Q: What chemical problem does this site on the bacterial Acb2/Tad1 hairpin domain-containing protein pose for an antibody?

A: A helical stretch mixes acidic and basic side chains with exposed leucine and methionine, and the nearby loops offer more charges and bare backbone. A binder has to cover nonpolar surface while finding partners for the polar groups it buries. Every structure and every effect on binding discussed here comes from computation, not experiment.

Q: The target sequence is: MSERKTEGSVCCESRPETEGEYRVGVSFNPGGNADVDLIKRMAANLIDAVGAAGKDHRCTAIAQTAFEEGAMWAVKSVTKPKRH

The starting antibody Fv, numbered sequentially along each chain, is: VH: EVQLQESGPSLVKPSQTLSLTCSVTGDSITSGDWSWIRKFPGNKLEYMGYIKSDGDTGYHPSLKSRISITRDTSKNQYYLQLNSVTTEDTATYYCARIQSDYWGQGTSVTVSS VL: DIVLTQSPATLSVTPGDSVSLSCRASQSIFDFLHWYQQKSHESPRLLIKYARDRMSGIPSRFSGSGSGTDFTLSINSVETEDFGMYFCQQALQRITTFGGGTKLEIK

The two are predicted to dock like this:
């Protein structure tokens, strides 16, 4: 019945992920890179915004896919190792 | 469990260089970004700068001419150097991994003749 | 530069009162706003991430709201351990900034 130390436990209260958060994997950052966190949060917000405001289902789906793809490339860019 | 601990002098004379060490245990300093933050008398917080997992740094514009953040990965330590200090640099200095809410206990530094 | 203005500077209350702390940004920071608590002789503790996401282990009496430029930290039924400093932080820029703080003190 040991209590965990709170200073090292940075874990949000449980809530359902949004569509954007799910699609970009907003919590997956094993390298701890702060630029990855920023990019993923922004992309998740874009995906969610067009999901809420979109009036045409096809255009919405295309936009959300483009934001997701852009996030993948941006994450690759900010984590790219130096050229050998 | 990740722990951070600041160390260094508690008193520095004006015009000298303030040098602080952050000792990290429980994780490698090459895993994540590491920061220095200070709290002035009057409870104002200032983010001073960071060192990334790959060694790149970034600094607060007002400090850029006199701050340096470095590391020694073999000792799992990172460092703050602040040149040409004045009494306005009197503060409690924290090392932190902000993204994970890991903070040291803070070290009080007074700049006085 | 993104300036965060917290108000009021000091808030004197009796335990059991409910309070709201304001943080206003000089330009939109979307939801990139975090709230910290700092008690005397302690390090800051993250309460709320991204305007409204309460950290694990933070009591449910704490909640955050707002987006863009106007943000609020609410504490329902203040308890004696809640007294101390509260800071907002913009996390939009890598060189982050903090608000001037609100001191929550016993009346």
């Amino acid at each position: 019945m040991s209590e965990r130390k709170t200073e090292g436990s940075v874990c949000c209260e449980s809530r359902p992920e949004t569509e954007g958060e799910y699609r970009v994997g907003v919590s997956f950052n094993p390298g701890g890179n702060a630029d990855v966190d920023l990019i993923k949060r922004m992309a998740a917000n874009l995906i969610d915004a067009v999901g809420a405001a979109g009036k045409d289902h096809r255009c919405t789906a295309i936009a959300q896919t483009a934001f997701e793809e852009g996030a993948m490339w941006a994450v690759k860019s900010v984590t790219k190792p130096k050229r050998h | 469990e990740v722990q951070l601990q600041e160390s260094g002098p508690s008193l520095v004379k004006p015009s000298q260089t303030l040098s602080l060490t952050c000792s990290v245990t429980g994780d490698s300093i090459t895993s994540g970004d590491w920061s220095w933050i200070r709290k002035f008398p009057g409870n104002k917080l200032e983010y001073m700068g960071y060192i990334k997992s790959d060694g790149d740094t970034g600094y607060h514009p007002s400090l850029k001419s006199r701050i340096s953040i470095t590391r020694d990965t073999s000792k799992n330590q990172y460092y703050l150097q602040l040149n040409s200090v004045t009494t306005e640099d009197t503060a409690t200095y924290y090392c932190a991994r902000i993204q994970s809410d890991y903070w040291g206990q803070g070290t009080s530094v007074t700049v006085s003749s | 530069d993104i300036v965060l203005t917290q108000s009021p500077a000091t808030l004197s209350v009796t335990p059991g009162d409910s309070v709201s702390l304001s943080c206003r940004a000089s330009q939109s920071i979307f939801d990139f706003l975090h709230w910290y608590q700092q008690k005397s002789h302690e390090s800051p503790r993250l309460l709320i991430k991204y305007a409204r996401d309460r950290m694990s282990g933070i009591p449910s009496r704490f909640s955050g709201s707002g987006s863009g430029t106007d943000f609020t930290l609410s504490i329902n039924s203040v308890e004696t351990e809640d007294f101390g400093m509260y800071f907002c932080q913009q996390a939009l820029q890598r060189i982050t900034t903090f608000g001037g703080g609100t001191k929550l003190e016993i009346k």

How do they meet?

A: Heavy-chain K52 and light-chain R94 form salt bridges with target D35. Light-chain F32 rests against target L38, R41 and M42, while light-chain CDR-L2 follows the target loop from V10 to R15. This design is our first reference.

Q: Do heavy-chain G32D and K52Y improve binding?

A: No, they are predicted to make it far worse. In the reference, the glycine shares a backbone hydrogen bond with target G31, and the lysine bonds to target N33 and D35. The mutant has no reliable pose. Replacing a positive charge and adding a negative one near an aspartate may be costly, but the two effects can't be separated.

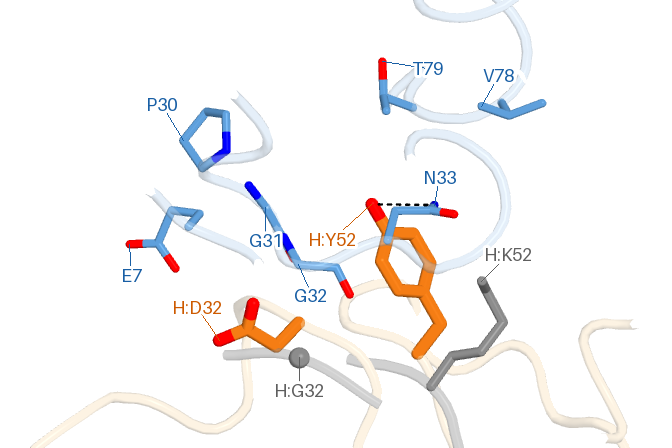
Heavy-chain G32D and K52Y near target G31 and N33, with old side chains gray, new ones orange and target residues blue. The close-ups each come from a single predicted structure, whose polar contacts are dashed; a bond that most other predictions lack is treated as absent in the text.

Q: Is the mutant with heavy-chain Y102G and light-chain F32P and L92G predicted to be the better binder?

A: No, it is predicted to be worse. The tyrosine's contacts with target E7 and G8 vanish. Proline still meets target L38 and M42 but misses R41, and the leucine's faint contact dwindles. The pose shifts and picks up other packing, which apparently can't make up for shrinking three large side chains.

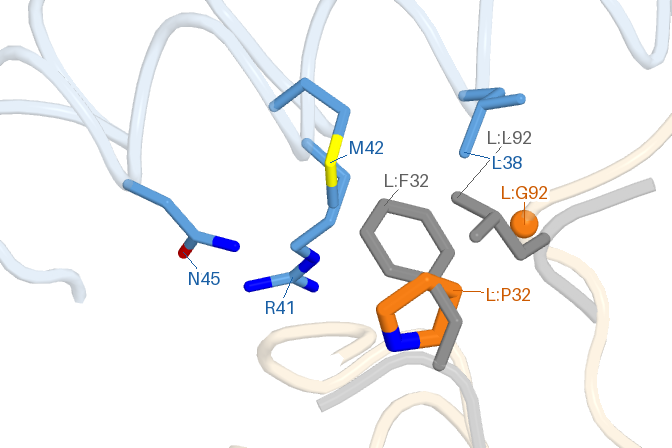
Light-chain F32P and L92G beside target L38, R41 and M42.

Q: What consequence do heavy-chain S100L and light-chain F32Y and Y50E have?

A: Predicted binding becomes much weaker, and no dependable pose emerges. The serine only grazed target E7, but both aromatic rings lay against target R41. Glutamate might seem a natural partner for arginine, yet it gives up a broad packing face. Any of the three could be responsible.

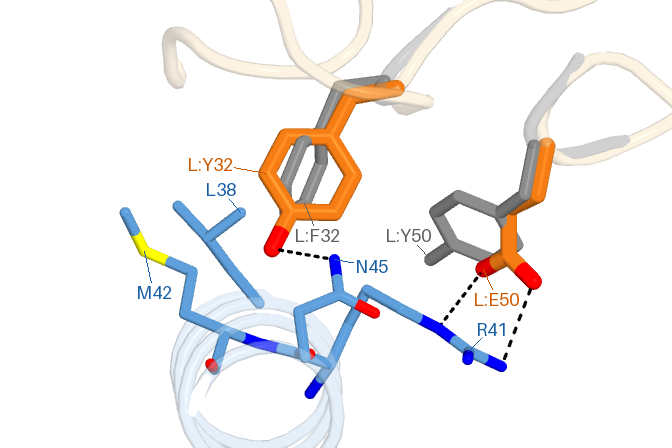
Light-chain F32Y and Y50E with target L38, R41 and M42.

Q: Is binding enhanced by heavy-chain Q99Y with light-chain D31E?

A: Yes, it is predicted to be enhanced, and this becomes the reference. Glutamate keeps the aspartate's hydrogen bond to target N45. The new tyrosine has no stable contact, whereas glutamine lay against target A34. Elsewhere, light-chain Y50 gains packing and a hydrogen bond with target D37, and light-chain F30 reaches target M42, though heavy-chain bonds to target G31 and N33 go. The benefit may be indirect, and neither mutation can claim it alone.

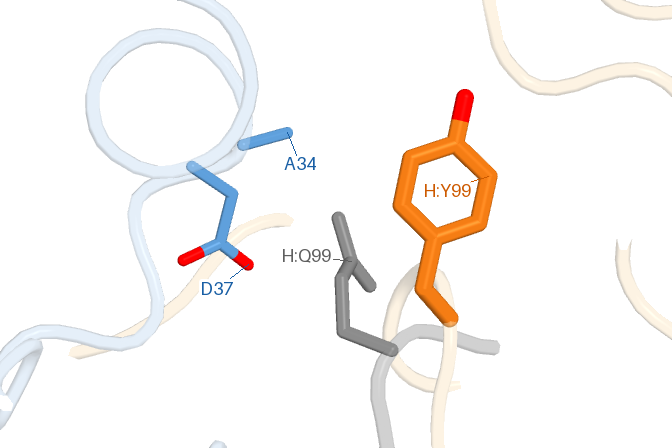
Heavy-chain Q99Y near target A34 and D37.

Q: Would you expect light-chain Y50W to help engage the target?

A: No, predicted engagement seems unaffected, so the tyrosine stays. Tryptophan loses the hydrogen bond to target D37, still covers D37 and R41, and adds target C11. Extra packing may offset the missing bond, suggesting that either large ring suits this spot.

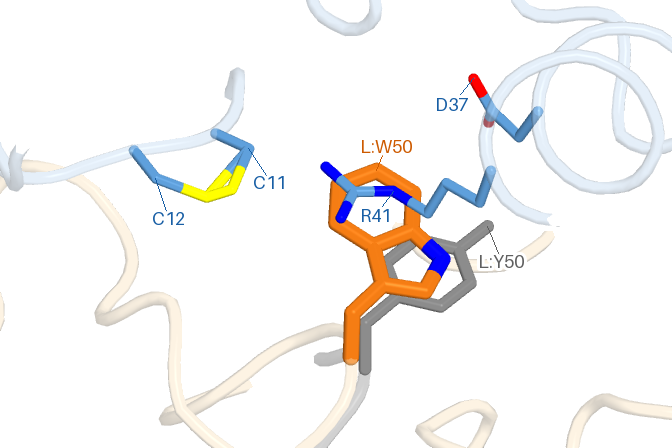
Light-chain Y50W with target C11, D37 and R41.

Q: What do heavy-chain K52T and light-chain F30W and R54W do to binding?

A: They greatly weaken it in the prediction. Threonine cannot replace the lysine's salt bridge to target D35, and the pose moves. One tryptophan retains the phenylalanine's contact with target M42, and the other settles against target C11, which arginine only brushed. The lost charge pair is a plausible cause, though it isn't isolated.

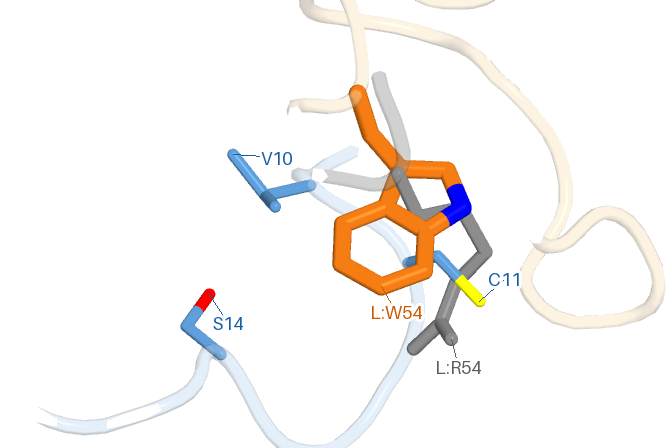
Light-chain R54W near target V10, C11 and S14.

Q: Do heavy-chain S100R and light-chain S56F improve binding?

A: No, they are roughly neutral in the prediction and aren't kept. Both serines had little or no contact. Arginine now hydrogen-bonds to the backbone of target N29 and P30, and phenylalanine meets target S9. Heavy-chain D56 also pairs with target K82, but in the shifted pose light-chain Y50 leaves target D37. Gains and losses seem to cancel.

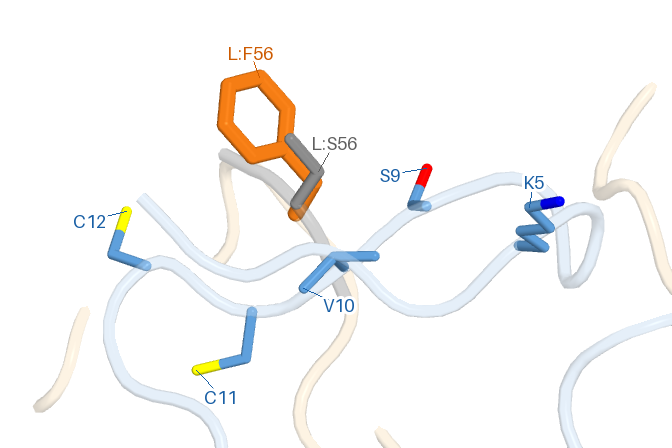
Light-chain S56F beside target S9, V10 and C11.

Q: Is the mutant with heavy-chain Y102W and light-chain E31I and S56F predicted to be the better binder?

A: No, it is predicted to be worse. Tryptophan spreads over target R4, K5 and T6, where tyrosine only skimmed K5, and phenylalanine brushes target C12. Isoleucine, however, can't form the glutamate's hydrogen bond to target N45. Light-chain F30 also loses target M42, and light-chain Y50 loses target D37. The helix contacts may matter more than those gained.

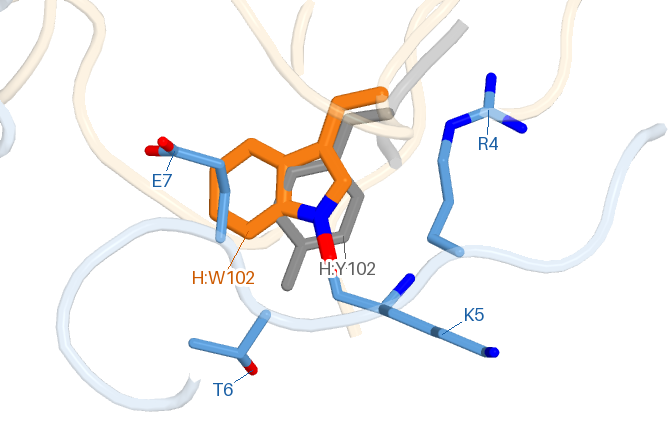
Heavy-chain Y102W with target R4, K5 and T6.

Q: What consequence do heavy-chain D33L and D101R and light-chain K49H have?

A: Predicted binding becomes weaker. Arginine creates a salt bridge to target E7 from a previously idle position. Leucine retains only a faint touch on target A34, where aspartate also grazed G32 and N33, and histidine, like the lysine, finds no lasting partner. The pose shifts, but the contacts don't explain the decline.

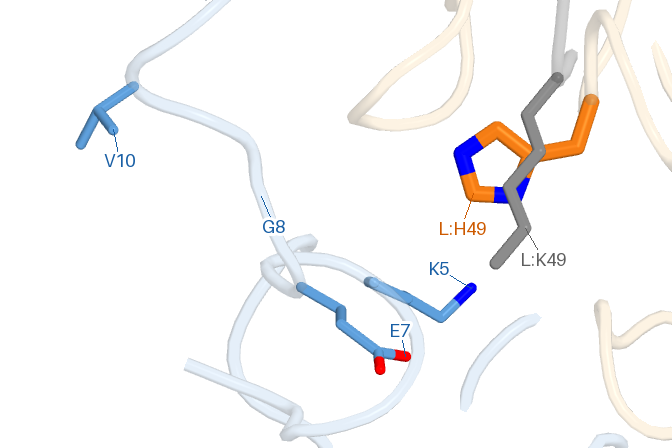
Light-chain K49H near target E7, G8 and V10.

Q: Is binding enhanced by heavy-chain D33G with light-chain R94V?

A: No, it is predicted to be sharply diminished, with no trustworthy pose. Valine removes the arginine's salt bridge to target D35, while glycine removes a side chain lying lightly against target G32 to A34. Lost charge pairing could explain it, as could a loosened heavy-chain loop.

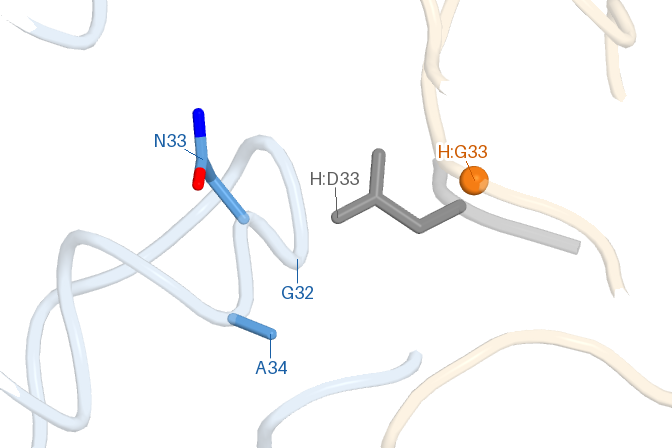
Heavy-chain D33G, laid onto the reference pose, near target G32, N33 and A34.

Q: Would you expect heavy-chain Y102V to help engage the target?

A: No, engagement looks unchanged in the prediction, and the reference stands. The tyrosine only skims target K5 and valine makes no persistent contact, so there is probably little to lose or gain in this pose.

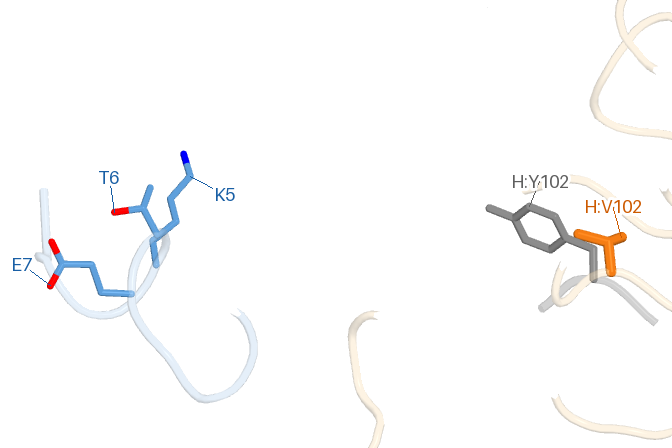
Heavy-chain Y102V near target K5, T6 and E7.

Q: What do heavy-chain D54T and R97S and light-chain L92R do to binding?

A: They are predicted to weaken it. Threonine loses the backbone hydrogen bond that position made to target K82, and serine loses faint contacts with target E7 and G31. The new arginine hovers by target L38 and M42, nonpolar neighbors that offer its charge little, and light-chain F30 slips off M42. The blame can't be apportioned.

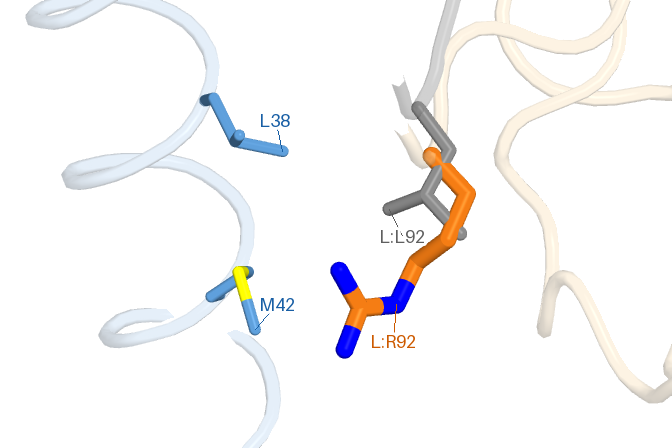
Light-chain L92R beside target L38 and M42.

Q: Does light-chain R54K improve binding?

A: No, it is predicted to be roughly neutral and isn't adopted. Lysine makes a salt bridge and a backbone hydrogen bond with target E13, where arginine just grazed target C11 and C12. A charge pair exposed to water often adds little, which may be the case here.

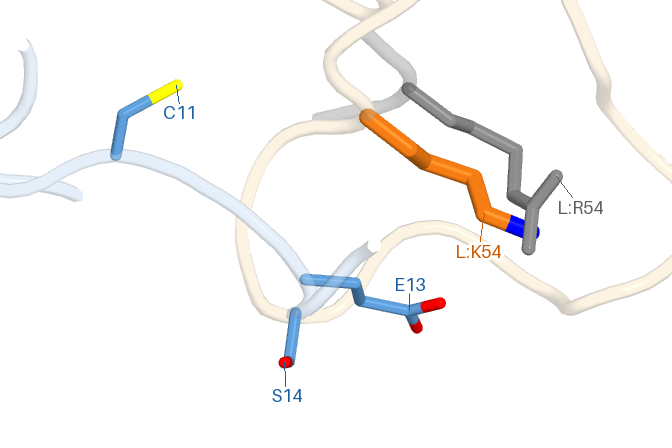
Light-chain R54K with target C11, E13 and S14.

Q: Is the mutant with heavy-chain G32L and K52L and light-chain Y50L predicted to be the better binder?

A: No, it is predicted to be far worse and has no convincing pose. Leucine can supply neither the lysine's salt bridge to target D35 nor the tyrosine's hydrogen bond to target D37, and it adds bulk where glycine approached target G31. Leaving both aspartates short of partners may contribute.

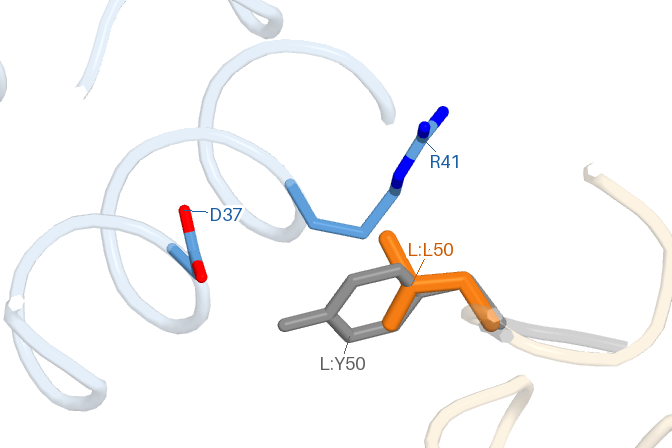
Light-chain Y50L beside target D37 and R41.

Q: What consequence do heavy-chain S53R and D101G and light-chain S56F have?

A: Predicted binding becomes stronger, making this the reference. Where serine had no partner, arginine hydrogen-bonds to the backbone of target G31 and lies against target N33. Glycine, like the aspartate, makes no stable contact, and phenylalanine lightly skirts target V10 to E13. The pose shifts, and heavy-chain D56 pairs with target K82. Arginine's reach is an appealing explanation, but it isn't isolated, and the phenylalanine has now accompanied neutral, worse and better outcomes.

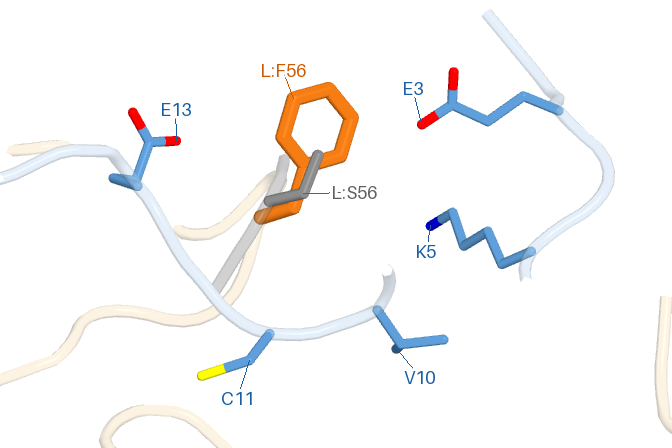
Light-chain S56F near target V10, C11 and E13.

Q: Is binding enhanced by heavy-chain Y102V on this reference?

A: Yes, here it is predicted to be enhanced, and it is kept. Neither tyrosine nor valine holds a target contact. But the pose shifts, and heavy-chain Y99 gains a hydrogen bond to target N29 and packing on target G32 and N33. The smaller residue may let CDR-H3 settle differently. The same mutation was neutral earlier, so its value depends on context.

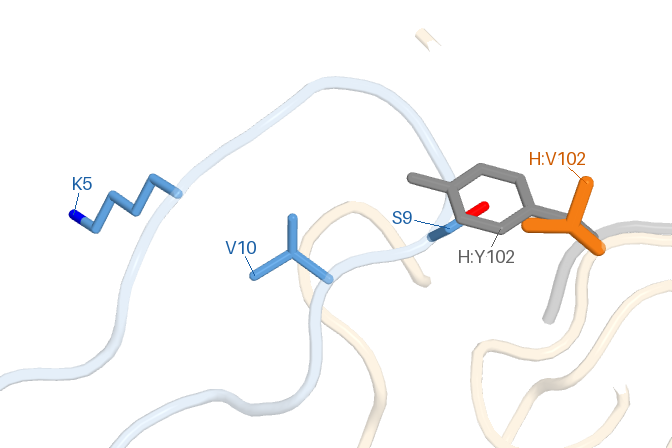
Heavy-chain Y102V near target K5, S9 and V10.

Q: Which design is best overall?

A: This last one, with heavy-chain S53R, Q99Y, D101G and Y102V and light-chain D31E and S56F. It is predicted to bind far better than the start, with moderate confidence in the modelled interface.

Its sequence is: VH: EVQLQESGPSLVKPSQTLSLTCSVTGDSITSGDWSWIRKFPGNKLEYMGYIKRDGDTGYHPSLKSRISITRDTSKNQYYLQLNSVTTEDTATYYCARIYSGVWGQGTSVTVSS VL: DIVLTQSPATLSVTPGDSVSLSCRASQSIFEFLHWYQQKSHESPRLLIKYARDRMFGIPSRFSGSGSGTDFTLSINSVETEDFGMYFCQQALQRITTFGGGTKLEIK

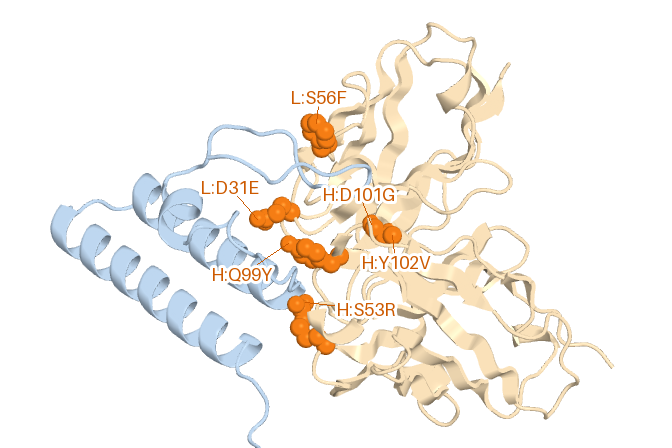
The whole final complex, with the target pale blue, the binder pale orange and side chains that differ from the start as orange spheres.

Q: What does this target want from a binder?

A: The predictions favor a positive charge at heavy-chain 52 for target D35, and retaining light-chain R94, its other partner in earlier poses. Along the helix they favor aromatic rings at light-chain 30, 32 and 50, covering target M42, L38, R41 and D37, with a hydrogen-bonding side chain at light-chain 31 for target N45.

Around the loops, the best model places heavy-chain R53 at the backbone of target G31 and G32, heavy-chain Y99 between target N29 and D37, and heavy-chain D54 and D56 at target K82. Light-chain D53 pairs with target R15 and R41, while light-chain M55 and F56 cover target V10. Valine suits heavy-chain 102 in this setting.

The predictions argue against removing the charges facing target D35, replacing heavy-chain G32 or D33, or losing the light-chain rings, although those warnings all come from combined mutations. They also discourage chasing new contacts on the target's N-terminal loop at the expense of the helix.